# Tuning a nanobody against a bacterial plasmid stabilization protein

The target, a bacterial plasmid stabilization protein: MDKVAKALKKFSAGEQSKIKKLLIRLKTGVLKDLDLKKLKGYDDIFRVRKGKIRILYKVNENNEIYILAIERRSDNIYNLK

The starting nanobody: EVQLVESGGGVVQPGGSLRLSCAASGFTFSRYYMYWYRQAAGIERELIATIGPQGYTYYVDSVKGRFTISRDNSENTMYLQMNSLRAEDTGLYYCARAPINAVEPDYWGQGTLVTVSS

Computed backbone of the complex, before any changes:
């Protein structure tokens, strides 16, 4: 089972659909309205966020994207304000 | 000097086909997101198709199934095959590029005109 498929199992069907669309947007450059940031201390690792979904990815020298993590922003005490 | 030069536009009947080309120079073509936009008279330029460095493609709903974007990295050229053309496809067609993770294109071609008329 590939890394993305394994990560998706933790999400509902509706969330999986949103994640798959976000992955295609990353790979096709449809990035308007995405919260995209480079990770401090790394030249080639980035984080994108849409709603409660956060994706961590690496860009190699050929500009290929490798997904490192797919996470849900938790509703912990700091995020609930 | 980055250059993007579109060609292949013309006049065609409804239901017809055209193939647009975008010749790129002055940069490492294979590392860039490439885009086709179009602009009909009196409206804003709209994205219609993209192709990324890894070959993944995106199409807006109005062209999906009729248009095919492709790239030939050995020739530094992107293409748009347009089939089943309709009057609403009339407009000026632009290619554009963006580096990876860029929100907006950073260079544009001058456009090639497509007219679909009976």
């Amino acid at each position: 089972m590939d890394k993305v498929a394994k990560a998706l199992k933790k999400f509902s069907a509706g969330e999986q659909s949103k994640i798959k669309k976000l992955l295609i947007r990353l790979k096709t450059g449809v990035l308007k309205d995405l919260d995209l940031k480079k990770l401090k201390g790394y030249d080639d690792i980035f984080r994108v966020r849409k709603g409660k979904i956060r994706i961590l990815y690496k860009v190699n020298e050929n500009n290929e994207i490798y997904i490192l993590a797919i996470e849900r922003r938790s509703d912990n005490i700091y995020n609930l304000k | 000097e980055v250059q993007l030069v579109e060609s292949g536009g013309g006049v065609v009947q409804p239901g017809g086909s055209l193939r647009l080309s975008c010749a790129a120079s002055g940069f490492t073509f294979s590392r860039y997101y490439m885009y086709w936009y179009r602009q009909a008279a009196g409206i804003e330029r709209e994205l219609i198709a993209t192709i990324g460095p890894q070959g993944y493609t995106y199409y807006v709903d109005s062209v999906k199934g009729r248009f095919t974007i492709s790239r030939d990295n050995s020739e530094n050229t992107m293409y748009l095959q347009m089939n089943s053309l309709r009057a609403e496809d009339t407009g000026l067609y632009y290619c554009a590029r963006a580096p990876i993770n860029a929100v907006e294109p950073d260079y544009w071609g001058q456009g090639t005109l497509v007219t679909v008329s009976s």

The site spanned a target helix end and loop (Ile24 to Lys32), a strand surface bearing Leu36, Phe46 and Tyr57, and the stretch from Val59 to Ile65. All three of the nanobody's binding loops, CDR1 to CDR3, took part. Numbering is sequential along each chain.

Every structure and outcome here was computed, and none was measured. Each round made swaps in the reference, the best design so far, which was initially the starting nanobody.

## Around the end of the target helix

Round 1 put serine in place of Thr50 and lysine in place of Gly52. Thr50 had hydrogen-bonded to the backbone of target Thr28, while Gly52 grazed target Lys27. Here's what the swaps did: they sharply lowered predicted affinity. No reliable pose emerged, perhaps because lysine needed room that glycine had not.

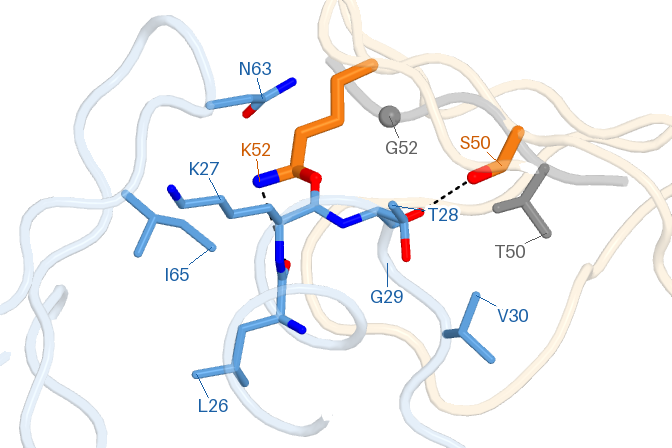
Serine at 50 and lysine at 52 near target Lys27 and Thr28, with old side chains gray, new ones orange and target residues blue. The close-ups each come from a single predicted structure, whose polar contacts are dashed; a bond that most other predictions lack is treated as absent in the text.

Round 2 tried tryptophan in place of Thr50, the partner of target Thr28, and leucine in place of Ala102, which brushed target Leu31. With these swaps, the binder was predicted to bind far more loosely. Its placement was uncertain, and either larger side chain could have crowded the interface.

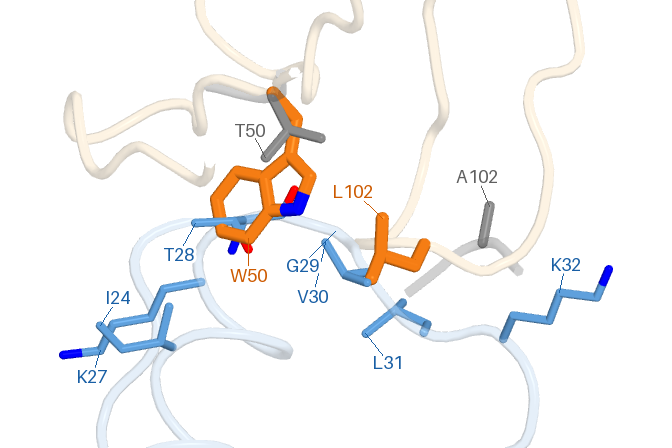
Tryptophan at 50 and leucine at 102, overlaid on the reference pose near target Thr28, Val30 and Leu31.

Round 3 put isoleucine in place of Tyr35 and aspartate in place of Asn101. Tyr35 had hydrogen-bonded to the backbone of target Gly29. Asn101 had nestled against target Leu36, Phe46 and Tyr57, hydrogen-bonding to the tyrosine. Predicted binding trailed the reference badly, with no dependable pose. Burying a charge in that greasy patch may have been costly, as may losing Tyr35's bond.

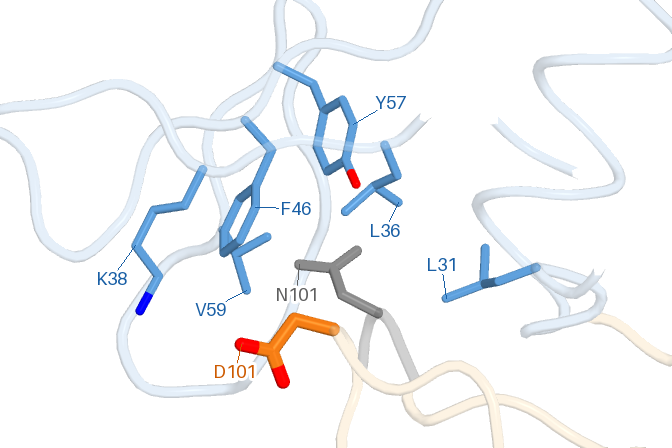
Aspartate in place of Asn101, beside target Leu36, Phe46 and Tyr57.

Round 4 put glutamine in place of both Tyr35, which rested on target Gly29, and Gly52, near target Lys27. The computed verdict: probable severe impairment. Without a trustworthy pose, the lost ring could not be separated from the added bulk at 52.

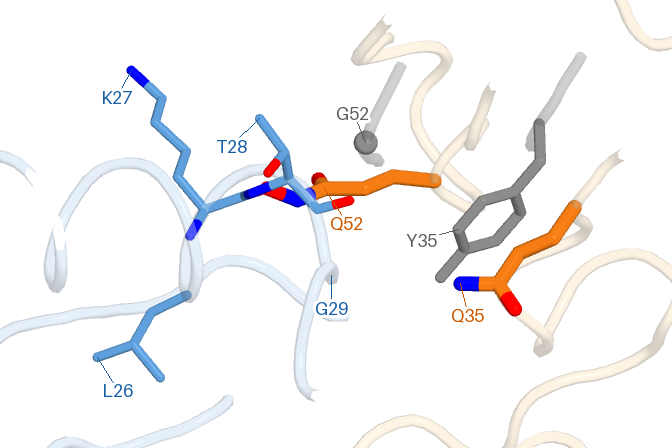
Glutamines at 35 and 52, with target Leu26 through Gly29.

Round 5 introduced asparagine in place of Arg31, whose backbone hydrogen-bonded to target Asn63, and leucine in place of Thr50, bonded to target Thr28. The pair cut predicted affinity steeply and left the binding geometry unresolved. A backbone bond can survive a side-chain change, making leucine the likelier suspect.

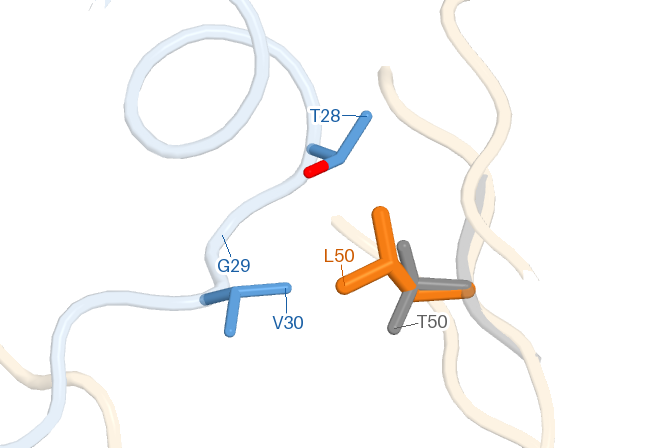
Leucine in place of Thr50, overlaid on the reference pose by target Thr28, Gly29 and Val30.

Round 6 used histidine in place of Thr50, beside target Thr28, and valine in place of Ile100, which lay against target Val59, Asn63 and Ile65. So altered, the binder was expected to hold more loosely. His50 met target Thr28 and Val30 without threonine's hydrogen bond, and the shorter Val100 missed target Ile65. Binder Tyr33 switched its bond from target Leu26 to Asn63, and binder Asn101 lost target Phe46. Thinner hydrophobic packing plausibly contributed.

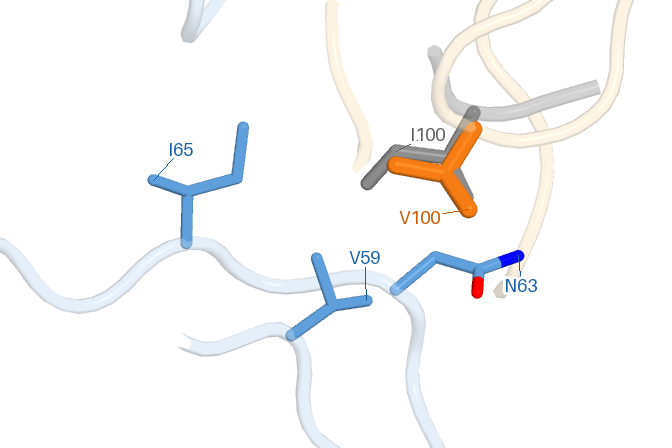
Valine in place of Ile100, with target Val59, Asn63 and Ile65.

Round 7 put tryptophan in place of Tyr35, bonded to target Gly29, and lysine in place of Tyr58, which covered target Thr28 and Val30. Modelled binding fell short of the reference. Lys58 kept those contacts and added target Ile24 and Arg25. Trp35 bonded to the backbone of target Thr28, while binder Thr50 lost its bond there. The added contacts apparently did not compensate for the rearranged bonds or the missing ring at 58.

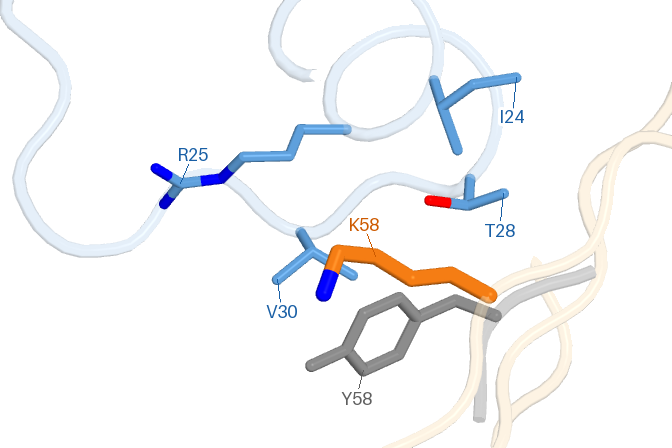
Lysine in place of Tyr58, with target Ile24, Arg25, Thr28 and Val30.

## CDR2 and CDR3 across the site

Round 8 placed valine in place of Thr50, bonded to target Thr28, and aspartate in place of Asn101, bonded to target Tyr57. The prediction: a probable large loss of binding. No convincing pose formed. Both variants carrying Asp101 had now fared badly, consistent with an unwelcome charge, though neither isolated it.

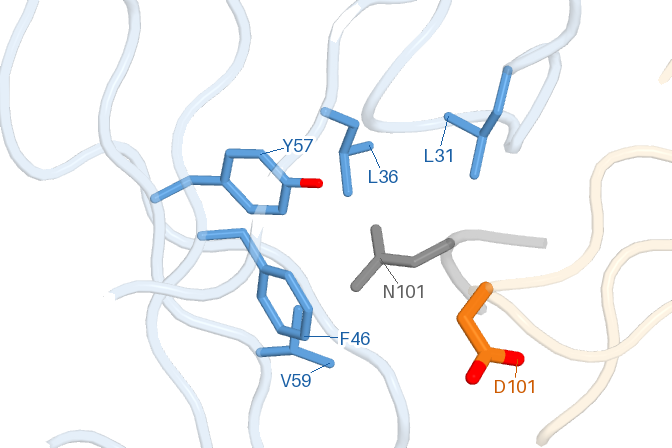
Aspartate in place of Asn101, among target Leu31, Leu36, Phe46, Tyr57 and Val59.

Round 9 tried aspartate in place of Tyr56, which leaned on target Lys27, and serine in place of Ala102, at the edge of target Leu31. Here's what that did to computed affinity: it fell a long way. The binder could not be placed reliably. An acid beside lysine sounds attractive, but a ring lying along lysine's carbon chain may have been worth more.

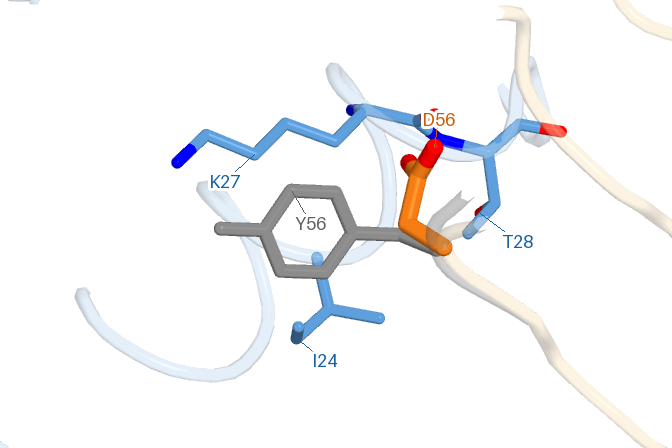
Aspartate in place of Tyr56, overlaid on the reference pose near target Ile24, Lys27 and Thr28.

Round 10 put serine in place of Gly52, which skimmed target Lys27, and proline in place of Val103, which skimmed target Leu31 and Lys32. With both adopted, predicted binding loosened. Those light contacts persisted, but the neighbors shifted. Binder Tyr33 moved its bond from the backbone of target Leu26 to Lys27, binder Gln54 moved its own from target Ile65 to Asn62, and binder Pro53 left target Asn63. Removing glycine or adding proline may have reshaped the loops.

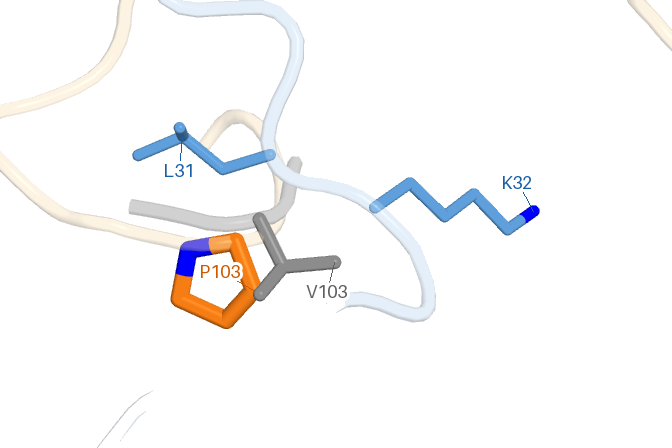
Proline in place of Val103, near target Leu31 and Lys32.

## CDR2 against the helix face

Round 11 introduced alanine in place of Thr50, bonded to target Thr28, and glycine in place of Pro53, which rested on target Asn63. Predicted binding surpassed that of the reference, and this variant became the new reference.

Ala50 only brushed target Thr28 and Val30, and Gly53 made no lasting contact. The gains lay elsewhere: binder Leu47, in the framework, met target Val30, and binder Tyr58 reached target Ile24 and Arg25, although binder Tyr33 slipped off target Lys27. A smaller side chain, a more flexible loop, or both may have let the neighbors settle closer. Threonine's hydrogen bond was evidently dispensable in this combination.

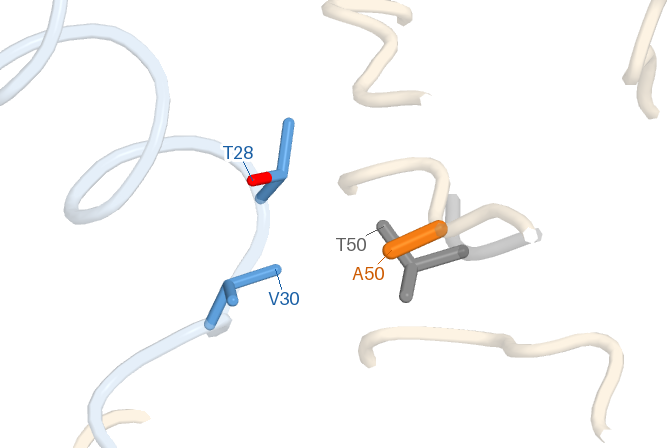
Alanine in place of Thr50, with target Thr28 and Val30.

Round 12, carrying Ala50 and Gly53, put aspartate in place of both Gln54 and Tyr56. In this reference, Gln54 touched target Glu64, while Tyr56 lay against target Ile24 and Lys27 and hydrogen-bonded to the lysine. The modelled effect on binding: probable impairment. Asp54 merely grazed target Lys27, and Asp56 touched it without the bond or the Ile24 contact. Lost aromatic packing and repulsion from target Glu64 were both plausible causes.

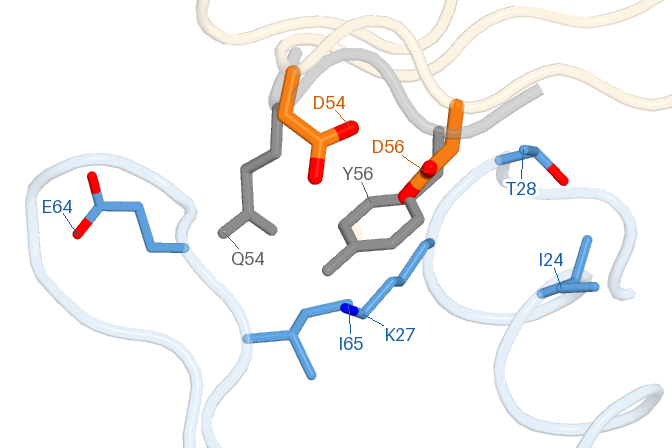
Aspartates at 54 and 56, with target Ile24, Lys27 and Glu64.

Round 13 used threonine in place of Tyr35, bonded to target Gly29, and tyrosine in place of Ala50, close to target Thr28 and Val30. Together they greatly lowered predicted affinity, leaving no credible pose. Threonine was probably too short to reach the target backbone, and a ring at 50 may have been hard to accommodate.

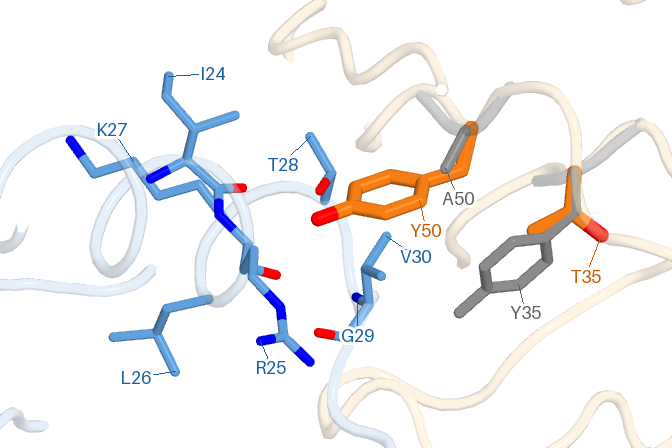
Threonine at 35 and tyrosine at 50, overlaid on the reference pose along target Ile24 through Val30.

## CDR1, CDR3 and the target loops

Round 14 put tyrosine in place of Arg31, whose backbone bonded to target Asn63, and leucine in place of Tyr33. Tyr33 had covered target Thr28 and Gly29 and hydrogen-bonded to the backbone of Leu26. With these changes, the binder was predicted to bind more loosely. Tyr31 lay against target Asn62 and Asn63, and Leu33 kept the old packing, but both hydrogen bonds vanished, which likely mattered. Binder Tyr58 also lost target Ile24.

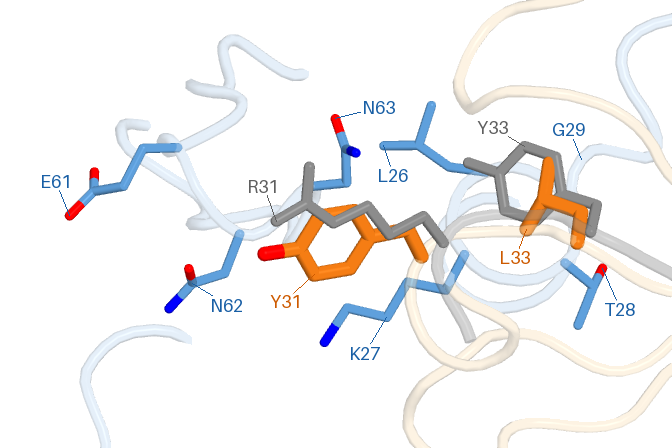
Tyrosine at 31 and leucine at 33, with target Leu26 to Gly29 and Glu61 to Asn63.

Round 15 tried lysine in place of Arg31, the partner of target Asn63, and tyrosine in place of Val103, which only grazed target Lys32. Computed binding exceeded that of the reference, and both swaps joined Ala50 and Gly53 in a new reference.

Lys31 kept the backbone bond to target Asn63, packed against Asn62 and Asn63, and bonded to the backbone of Glu61. Tyr103 settled on target Leu31 and hydrogen-bonded to the backbones of Leu34 and Leu36. Tyrosine probably suited that spot because its ring could cover a leucine while its hydroxyl reached the main chain. Binder Tyr58 lost target Ile24, but either swap could have outweighed that.

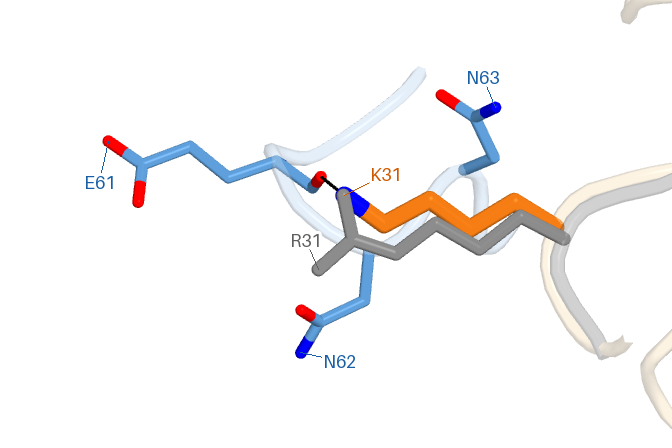
Lysine in place of Arg31, with target Glu61, Asn62 and Asn63.

Round 16 put phenylalanine in place of Tyr33, bonded to target Leu26, and isoleucine in place of Tyr103, which engaged target Leu31, Leu34 and Leu36. The forecast for binding: probable weakening. Phe33 preserved the packing on target Lys27 to Gly29 but lacked a hydroxyl for the bond. Ile103 found no stable contact, and binder Lys31 lost its packing on target Asn62. This suggested that one or both tyrosines mattered for reaching the target backbone.

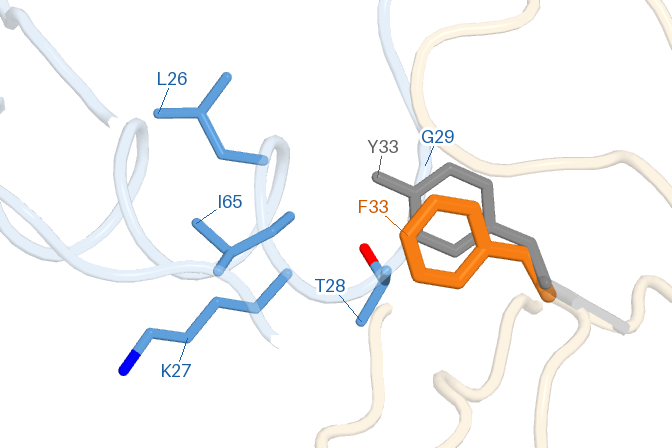
Phenylalanine in place of Tyr33, with target Leu26 through Gly29.

## Position 50 and the surrounding tyrosines

Round 17 introduced leucine in place of both Ala50, near target Thr28 and Val30, and Tyr103, bonded to target Leu34 and Leu36. Here's what the leucines did: they drove predicted affinity far down. No pose could be trusted. Leucine cannot make tyrosine's side-chain hydrogen bonds, and at 50 it may have crowded the target, echoing round 5.

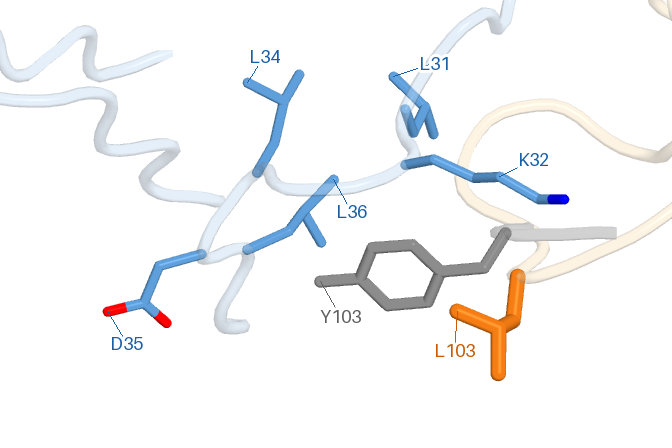
Leucine in place of Tyr103, overlaid on the reference pose near target Leu31, Leu34 and Leu36.

Round 18 put asparagine in place of Ala50, which brushed target Thr28 and Val30, and serine in place of Tyr56, which engaged target Ile24 and Lys27. Thus changed, the binder was expected to bind much more loosely. No reliable contacts were available to explain why, though added polar bulk and a lost ring were both candidates.

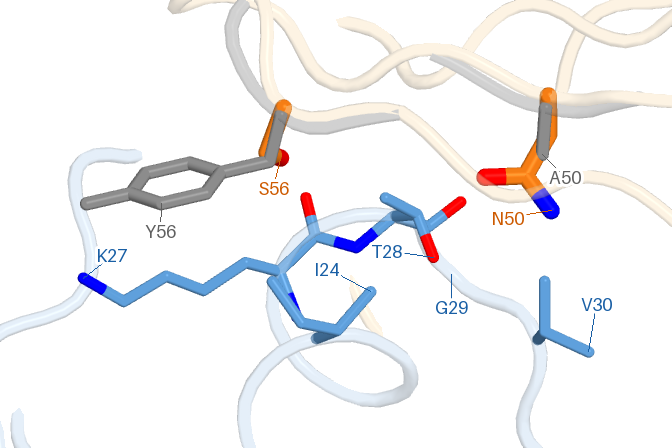
Asparagine at 50 and serine at 56, overlaid on the reference pose near target Ile24, Lys27, Thr28 and Val30.

## The whole interface

The best design came from round 15 and carried Lys31, Ala50, Gly53 and Tyr103. It was predicted to bind far better than the starting nanobody, with moderate confidence in the modelled interface.

Its sequence: EVQLVESGGGVVQPGGSLRLSCAASGFTFSKYYMYWYRQAAGIERELIAAIGGQGYTYYVDSVKGRFTISRDNSENTMYLQMNSLRAEDTGLYYCARAPINAYEPDYWGQGTLVTVSS

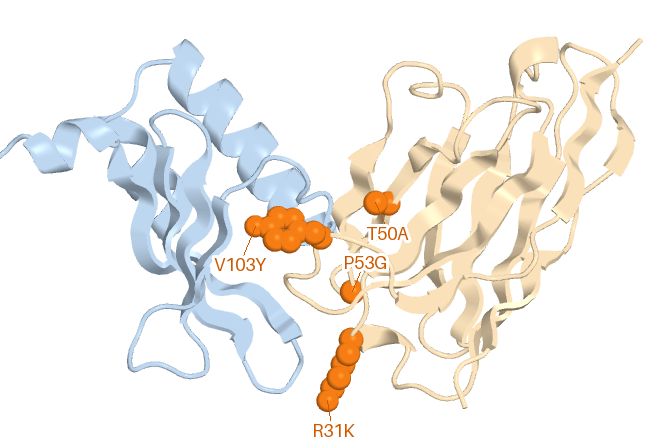
The final complex, with the target pale blue, the binder pale orange and side chains that differ from the start as orange spheres.

The predictions favored tyrosines that both pack and hydrogen-bond: binder Tyr33 to the backbone of target Leu26, Tyr35 to that of Gly29, and Tyr103 to those of Leu34 and Leu36. Along the target helix, they favored keeping the rings of binder Tyr56 and Tyr58. On the strand surface, they preferred hydrophobic Ile100 against target Val59 and neutral Asn101 against target Leu36, Phe46 and Tyr57. Long, flexible Lys31 suited the target loop from Glu61 to Asn63.

In CDR2, the favored combination was small: alanine at 50 with glycines at 52 and 53. The predictions argued against bulk at 50 or 52, aspartate at 54, 56 or 101, and replacing the interface tyrosines. Because every round paired two swaps, each single-position preference remains an inference.